The target was TsaE, a tRNA threonylcarbamoyladenosine biosynthesis protein from Mucispirillum. The binding site comprised helical residues (E86, E87, M90, I91 and T96), strand residues (E64, N65, R66 and E68) and surrounding loops, including F61 to L63 and R81 to K83.

Target sequence: MKSEYILKTEEDTKNMAKEIAFDIKNKIIFLNGEIGAGKTTFTKYLVEAFGLKDEVCSPTFALENRYETENGLIIHFDLYRLKSEEELDMIGFYDTLKENATILIEWADKFNIEKYIKKYNIISFKIEDNNIRAVTIK

The starting binder was a helical miniprotein of 86 residues that faced the site with helices 1 and 3.

Starting sequence: MEEEREELREEYLEQLRELAREFFKIRRKHRYDEDDYEEMKEIMDEVIELLEEVKEMNDEELESFYEIAVEYFDNAYIQVIRRERR

Computed backbone of the complex, before any changes:
């Protein structure tokens, strides 16, 4: 798994997702980046790379979505709408992190959740000039 | 009066926490039987009923907690149904 990618087209995002799918399987992944930086597109192609049984609908403002795939469960959280850590507790967020699944968390830096998560990776998307996305994986 | 209002708010918060725990316990099962579906539906109906009560309390923060829970449970239930029926 490379630690850096330069994405010039949507096809580049698709290829990156396919390339790293095995390496992030059953891990907790923080997806960082501003709105429109490619997090949702990446999620779509990652779900496809895992072998989604149903057509993938783009997550909208839904807090948690689950995808049954040939290569396991993918759980996608978007914490954008939450106003407090108490709302995280109310939806059982930390218990969900214990499931055997690949877990993607958008807006993970909104609360200090990393202190309750022993092991995770970070995929950061930055918008560059000319519709290019710079991606780093830690 | 303010003490009574705070006690009532905490009572609704605790009810929501308990309902959420029951819902999550079922949601995380590997397999669902008919009783599981019925219980999830009953929990959703109860949270919705409690939300209607909360709306009459003029407590914006408490109402927000319940609205988030209703949206989350509804989406989670739909995903469970789609998984088992499709």
């Amino acid at each position: 798994m490379k630690s850096e990618y330069i994405l010039k087209t949507e096809e580049d995002t698709k290829n990156m997702a396919k390339e790293i799918a095995f390496d992030i399987k059953n891990k907790i992944i923080f997806l960082n980046g501003e709105i429109g930086a490619g997090k949702t597109t990446f999620t779509k192609y990652l779900v496809e790379a895992f072998g989604l049984k149903d057509e993938v609908c783009s997550p909208t403002f839904a807090l948690e979505n689950r995808y049954e795939t040939e290569n396991g469960l993918i759980i996608h959280f978007d914490l954008y709408r939450l106003k407090s850590e108490e709302e995280l507790d109310m939806i059982g967020f930390y218990d969900t992190l214990k499931e055997n699944a690949t877990i993607l968390i958008e807006w993970a830096d909104k609360f200090n959740i990393e202190k309750y998560i022993k092991k995770y990776n970070i995929i950061s998307f930055k918008i560059e000039d000319n519709n290019i996305r710079a991606v780093t994986i830690k | 009066m303010e003490e009574e209002r705070e006690e009532l708010r905490e009572e609704y918060l605790e009810q929501l926490r308990e309902l959420a725990r029951e819902f999550f316990k079922i949601r995380r099962k590997h397999r669902y039987d008919e009783d599981d579906y019925e219980e999830m539906k009953e929990i959703m109906d109860e949270v919705i009923e409690l939300l209607e009560e909360v709306k009459e309390m003029n407590d914006e923060e408490l109402e927000s907690f319940y609205e988030i829970a209703v949206e989350y449970f509804d989406n989670a239930y739909i995903q469970v149904i789609r998984r088992e029926r499709r």

All structures and effects were computed by modelling, and none was measured. Each variant was compared with the parent sequence, meaning the best design up to that point.

Variant 1 combined R to Y at position 28 in helix 1 with R to W at position 83 in helix 3, and was disfavored by the calculation. In the parent, binder R28 hydrogen-bonded to target T96 and the G92 backbone and paired with target E99, while binder R83 paired with target E68. The variant could not be placed reliably on the target. Losing two positive charges beside acidic partners was a plausible cause, and the parent was kept.

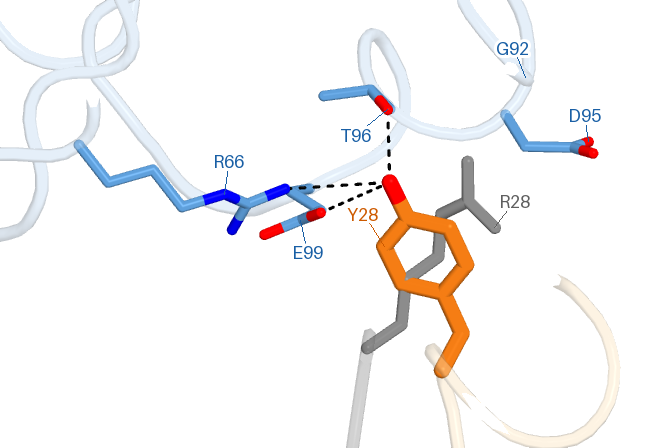
R to Y at position 28 near target G92, T96 and E99, with the old side chain in gray, the new one in orange and target residues in blue. Throughout, dashed lines are the polar contacts of just the one model drawn; the text goes by what most predictions agree on, which may be fewer bonds.

Variant 2 carried F to L at position 24 in helix 1 and E to K at position 38 in helix 2. The modelled interface improved. Binder F24 had rested against target I91 and G92, whereas the smaller leucine kept only the hydrophobic contact with I91. Neither residue at position 38 engaged the target consistently, but binder R86 gained a salt bridge to target E68. The contacts did not single out a cause, and both substitutions were carried forward.

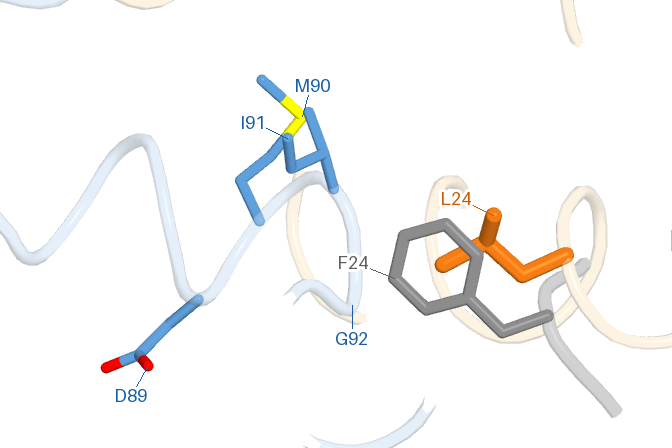
F to L at position 24 beside target M90, I91 and G92.

In variant 3, R to K at position 83 left predicted binding essentially unchanged. Lysine preserved the salt bridge to target E68 and also lay against that residue, suggesting that either long, positive side chain could serve. The parent retained its arginine.

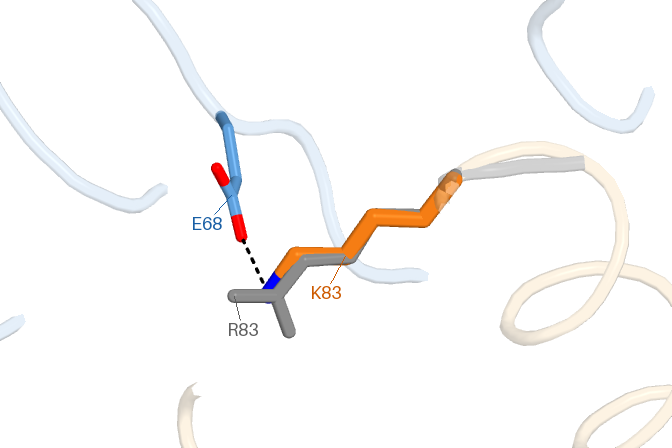
R to K at position 83 beside target E68.

Variant 4, with S to Q at position 64 and Y to F at position 72, both in helix 3, was predicted to bind better. The short serine had only grazed target K83 and E87. Glutamine reached far enough to lie against K83 and hydrogen-bond to E87 and the target R81 backbone. Phenylalanine gave up the tyrosine's hydrogen bond to target E64 but stayed packed against target L63, E64 and I91, a largely nonpolar setting. Binder I68 also gained contact with target M90, while binder R86 lost its salt bridge. Both substitutions entered the parent sequence, their separate contributions unresolved.

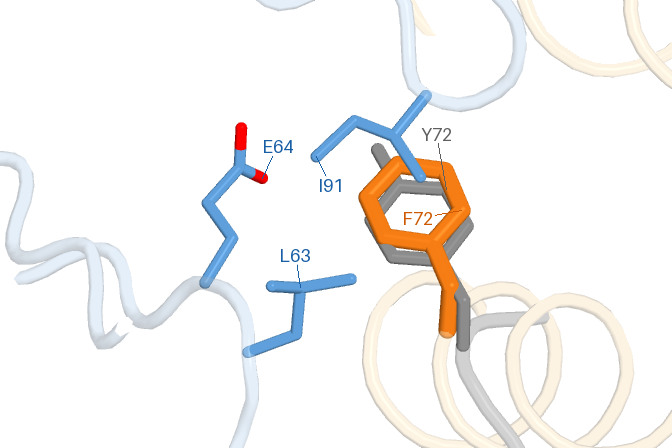
Y to F at position 72 among target L63, E64 and I91.

Variant 5 repeated R to K at position 83 in the new parent, and the change was predicted to be tolerated, with no clear gain. Both side chains lay against target E68 and paired with its charge. Arginine again remained.

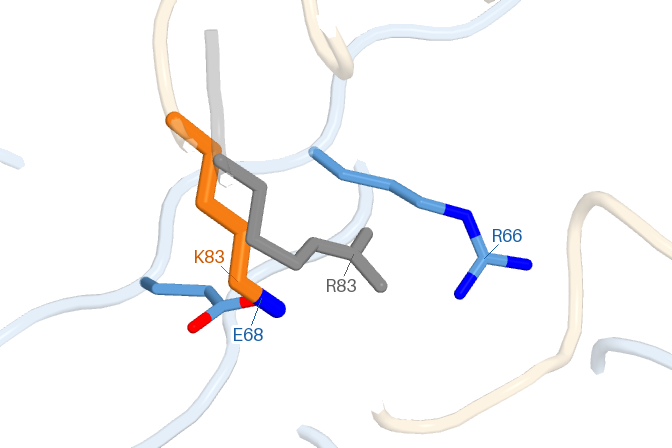
R to K at position 83 near target R66 and E68.

Variant 6 paired L to A at position 24 with R to N at position 86, the binder's C-terminus. Predicted binding was greatly reduced. Alanine lost the contact with target I91 and met target D95 instead. Asparagine removed a like-charge approach to target K53 but only brushed target D54. Binder R17 also exchanged target E86 for D89, and binder N75 lost its hydrogen bond to the target E64 backbone. Poorer coverage of I91 may have let the binder shift, and neither substitution was kept.

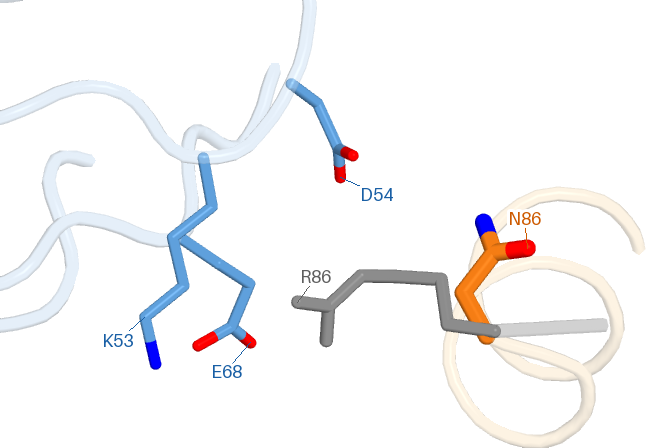
R to N at position 86 near target K53, D54 and E68.

With R to E at position 27 in helix 1 and F to Y at position 65 in helix 3, variant 7 was predicted to bind worse. Binder R27 had formed a salt bridge with target E64, despite lying near the positive target R66, and binder F65 had packed against target E86, E87 and M90. The variant adopted a different pose, in which glutamate hydrogen-bonded to target S58 and T60, and tyrosine to target D89 and the backbone of E86 and M90. Reversing the charge opposite E64 may have prompted the move. The parent was retained.

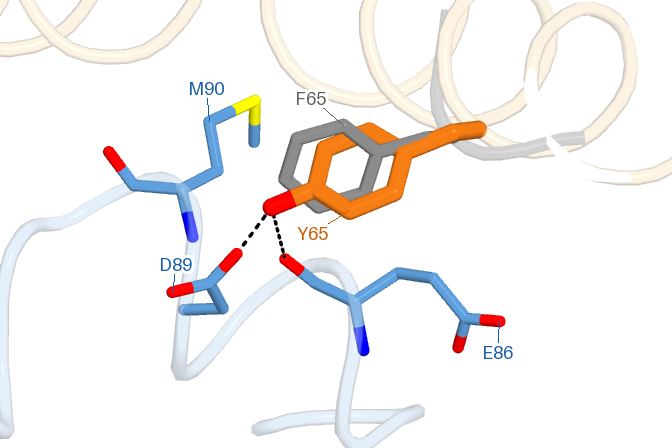
F to Y at position 65 near target E86, D89 and M90, with the old binder laid onto the new pose.

Variant 8 combined F to Y at position 65 with Q to Y at position 79, also in helix 3, and the modelled interface deteriorated. Binder Y65 hydrogen-bonded to target S84 but no longer touched M90. Binder Q79 had hydrogen-bonded to the backbone of target E64 and R66, whereas Y79 lay against target R66 and E68 and bonded to the latter. An amide is well suited to exposed strand backbone, and the new bonds apparently did not make up for the lost contacts. The variant was set aside.

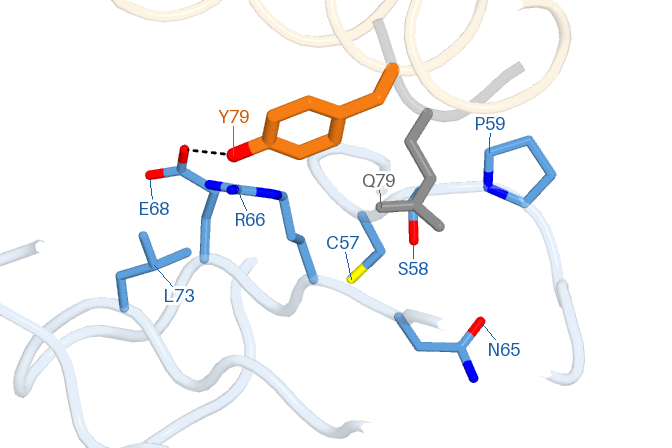
Q to Y at position 79 near target N65, R66 and E68.

In variant 9, I to K at position 68 and N to L at position 75, both in helix 3, were together predicted to be severely damaging. Binder I68 had nestled among target R81, L82 and M90, and binder N75 had hydrogen-bonded to target N65 and the E64 backbone. No dependable pose emerged, so new contacts could not be assigned. Either a charge in a hydrophobic recess or the loss of the hydrogen-bonding amide could have been responsible. The parent stood.

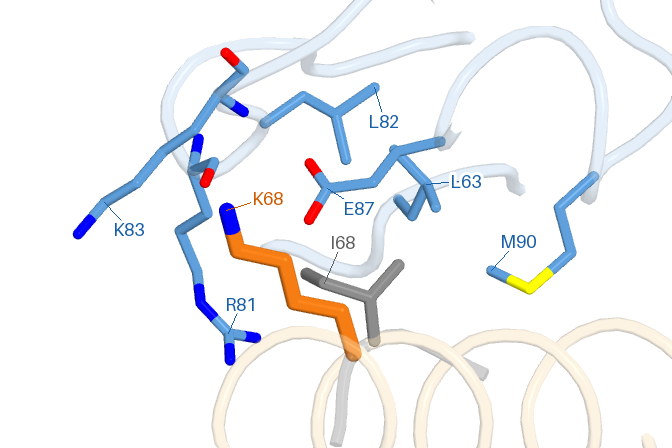
I to K at position 68 among target L63, R81, L82 and M90, with the variant laid onto the earlier design's pose.

Variant 10 carried only L to K at position 13 in helix 1, which was predicted to be advantageous. Leucine had made no lasting contact, whereas lysine formed a salt bridge with target E86, also the partner of binder R17. Further along the helix, binder R28 traded a salt bridge to target D95 for hydrogen bonds to T96 and the G92 backbone, while approaching the like-charged R66. Added positive charge beside E86 was the simplest explanation for the gain, and K13 was carried forward.

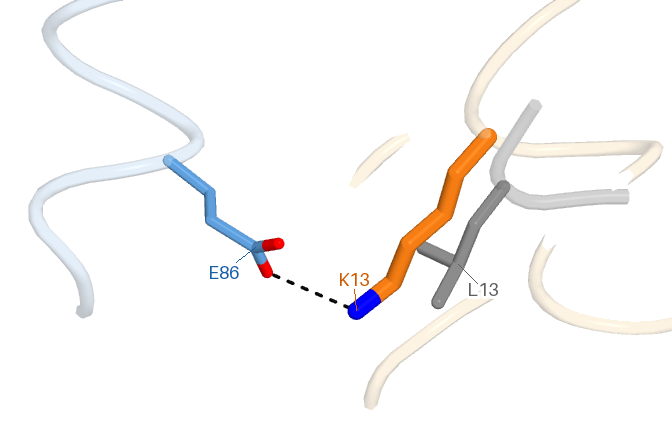
L to K at position 13 beside target E86.

For variant 11, with L to N at position 16 in helix 1 and Q to A at position 64, the modelled interface deteriorated sharply. Asparagine still touched target M90 and bonded to its backbone, but offered the methionine a less hydrophobic partner than leucine had. Alanine lost the glutamine's contacts with target K83 and the R81 backbone. Binder R17 also separated from target E86, and binder A20 from M90. Either substitution may have contributed, and both were discarded.

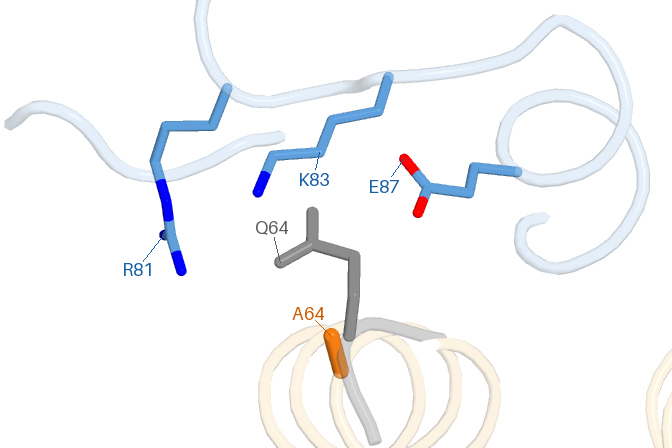
Q to A at position 64 near target R81, K83 and E87.

Variant 12 introduced K to E at position 25 in helix 1 and E to D at position 71 in helix 3, and was favored by the calculation. Position 25 had no persistent target contact with either residue. The shorter aspartate kept the salt bridge to target R81 and added contact with target F61. Binder I68 gained packing against R81, and binder F73 against target M90. Binder R28 lost its hydrogen bonds to target G92 and T96 along with its approach to R66. Closer seating of helix 3 may have accounted for the gain, and both substitutions were adopted.

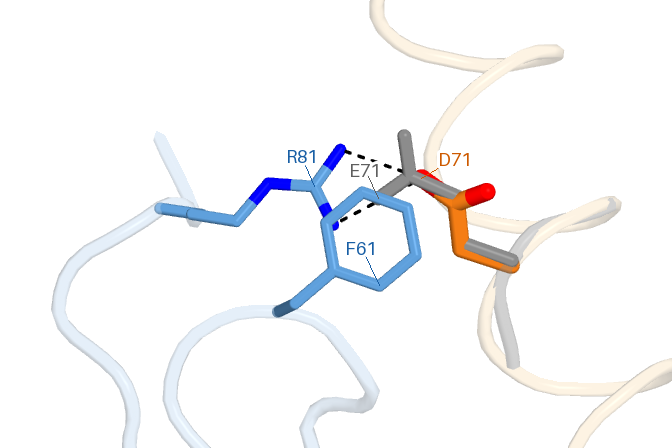
E to D at position 71 beside target F61 and R81.

Variant 13, bearing F to H at position 65 and E to Y at position 67 in helix 3, was predicted to bind far worse. Histidine hydrogen-bonded to target E86 and E87 but lost the phenylalanine's contact with M90, from which binder F73 also withdrew. Binder E67 had only skimmed target R81, and tyrosine found no regular partner. The pattern suggested that nonpolar cover of M90 was worth more than the added polar bonds. The parent was kept.

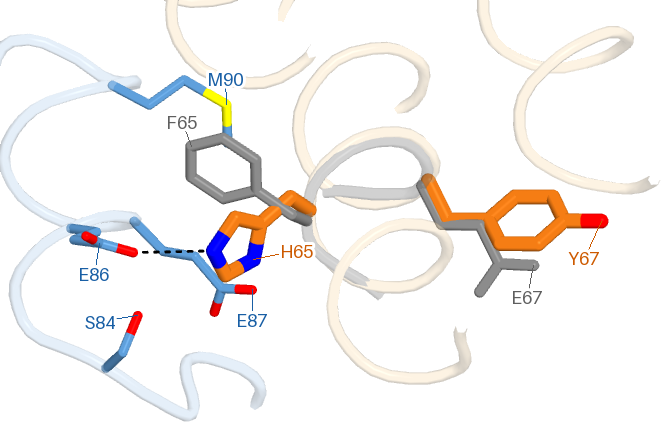
F to H at position 65 and E to Y at position 67, with target S84, E86, E87 and M90.

In variant 14, the single substitution A to V at position 20 in helix 1 reduced predicted binding. Valine touched target M90 as alanine had, but binder L24, Q64 and F73 lost packing against target I91, E87 and M90, respectively. The branched side chain probably took up too much room and held its neighbors away, so alanine was retained.

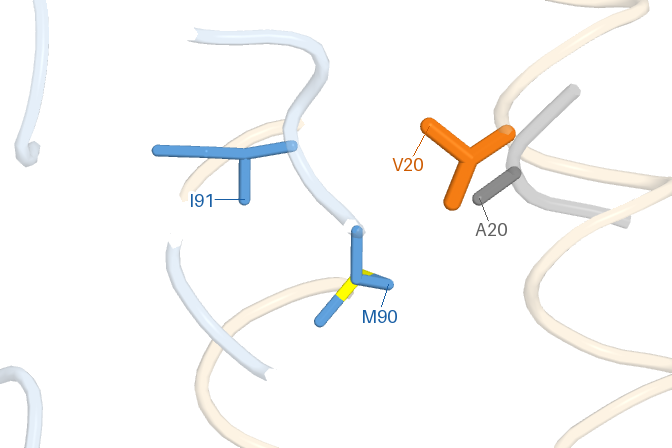
A to V at position 20 beside target M90 and I91.

Variant 15 combined A to E at position 20 with R to H at position 27 and was strongly disfavored by the calculation. Its placement on the target was too uncertain to interpret. Glutamate would have put bulk and charge where alanine met target M90, and the shorter, mostly neutral histidine was unlikely to sustain the salt bridge to target E64. Neither was adopted.

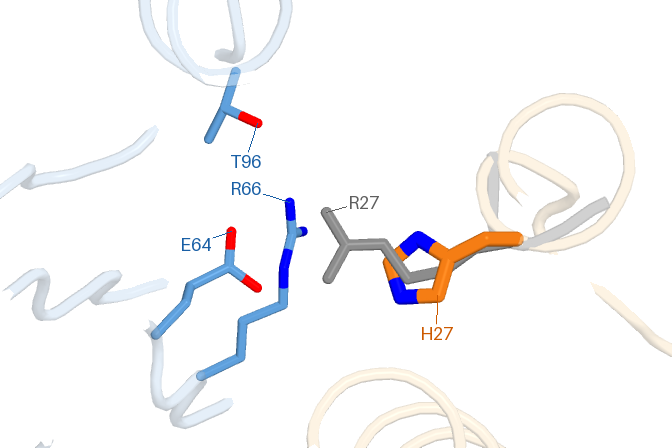
R to H at position 27 near target E64, R66 and T96, with the variant laid onto the earlier design's pose.

In variant 16, E to R at position 49 in helix 2 and R to A at position 85 in helix 3 left predicted binding about the same. Neither position engaged the target consistently before or after, which fitted the neutral result. The parent was not replaced.

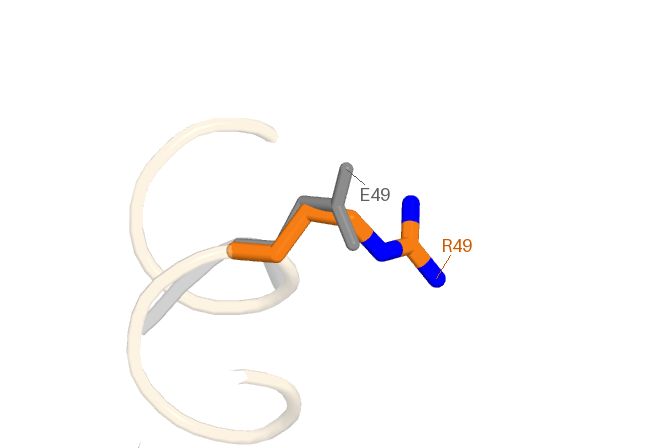
E to R at position 49, with no target residue close enough to be drawn.

The best design overall was variant 12, which carried K13, L24, E25, K38, Q64, D71 and F72. It was predicted to bind far better than the starting binder, and its interface was modelled with confidence.

Final sequence: MEEEREELREEYKEQLRELAREFLEIRRKHRYDEDDYKEMKEIMDEVIELLEEVKEMNDEELEQFYEIAVDFFDNAYIQVIRRERR

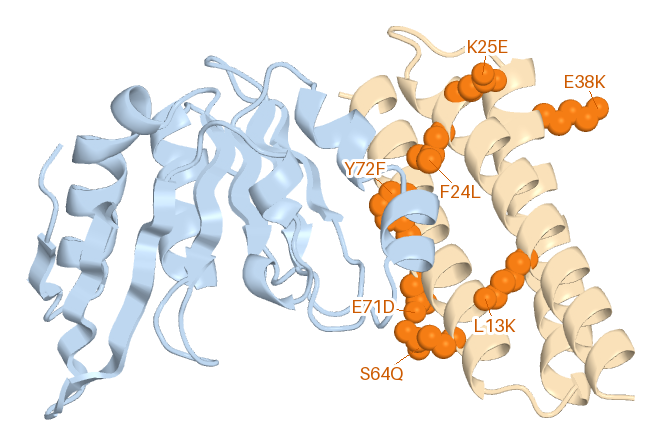
The final complex, with the target in pale blue, the binder in pale orange and side chains that differ from the start as orange spheres.

Overall, the predictions favored a close-fitting hydrophobic center over target M90, I91 and L63, supplied by binder L16, A20, L24, F65, I68, A69, F72 and F73, with a small side chain at position 20. Around it they favored complementary charges: binder K13 and R17 opposite target E86, binder R27 opposite target E64, binder D71 opposite target R81, and arginine or lysine at position 83 opposite target E68. Amides suited the polar edges, with binder Q64 reaching the target R81 backbone and E87, and binder N75 and Q79 bonding along the target strand from E64 to R66.

The calculations argued against extra bulk at position 20. They also disfavored variants with more polar residues facing M90, alanine at position 24, or replacements for R27 or the three amides, even where new hydrogen bonds formed. These latter cautions were less certain, because each came from paired substitutions.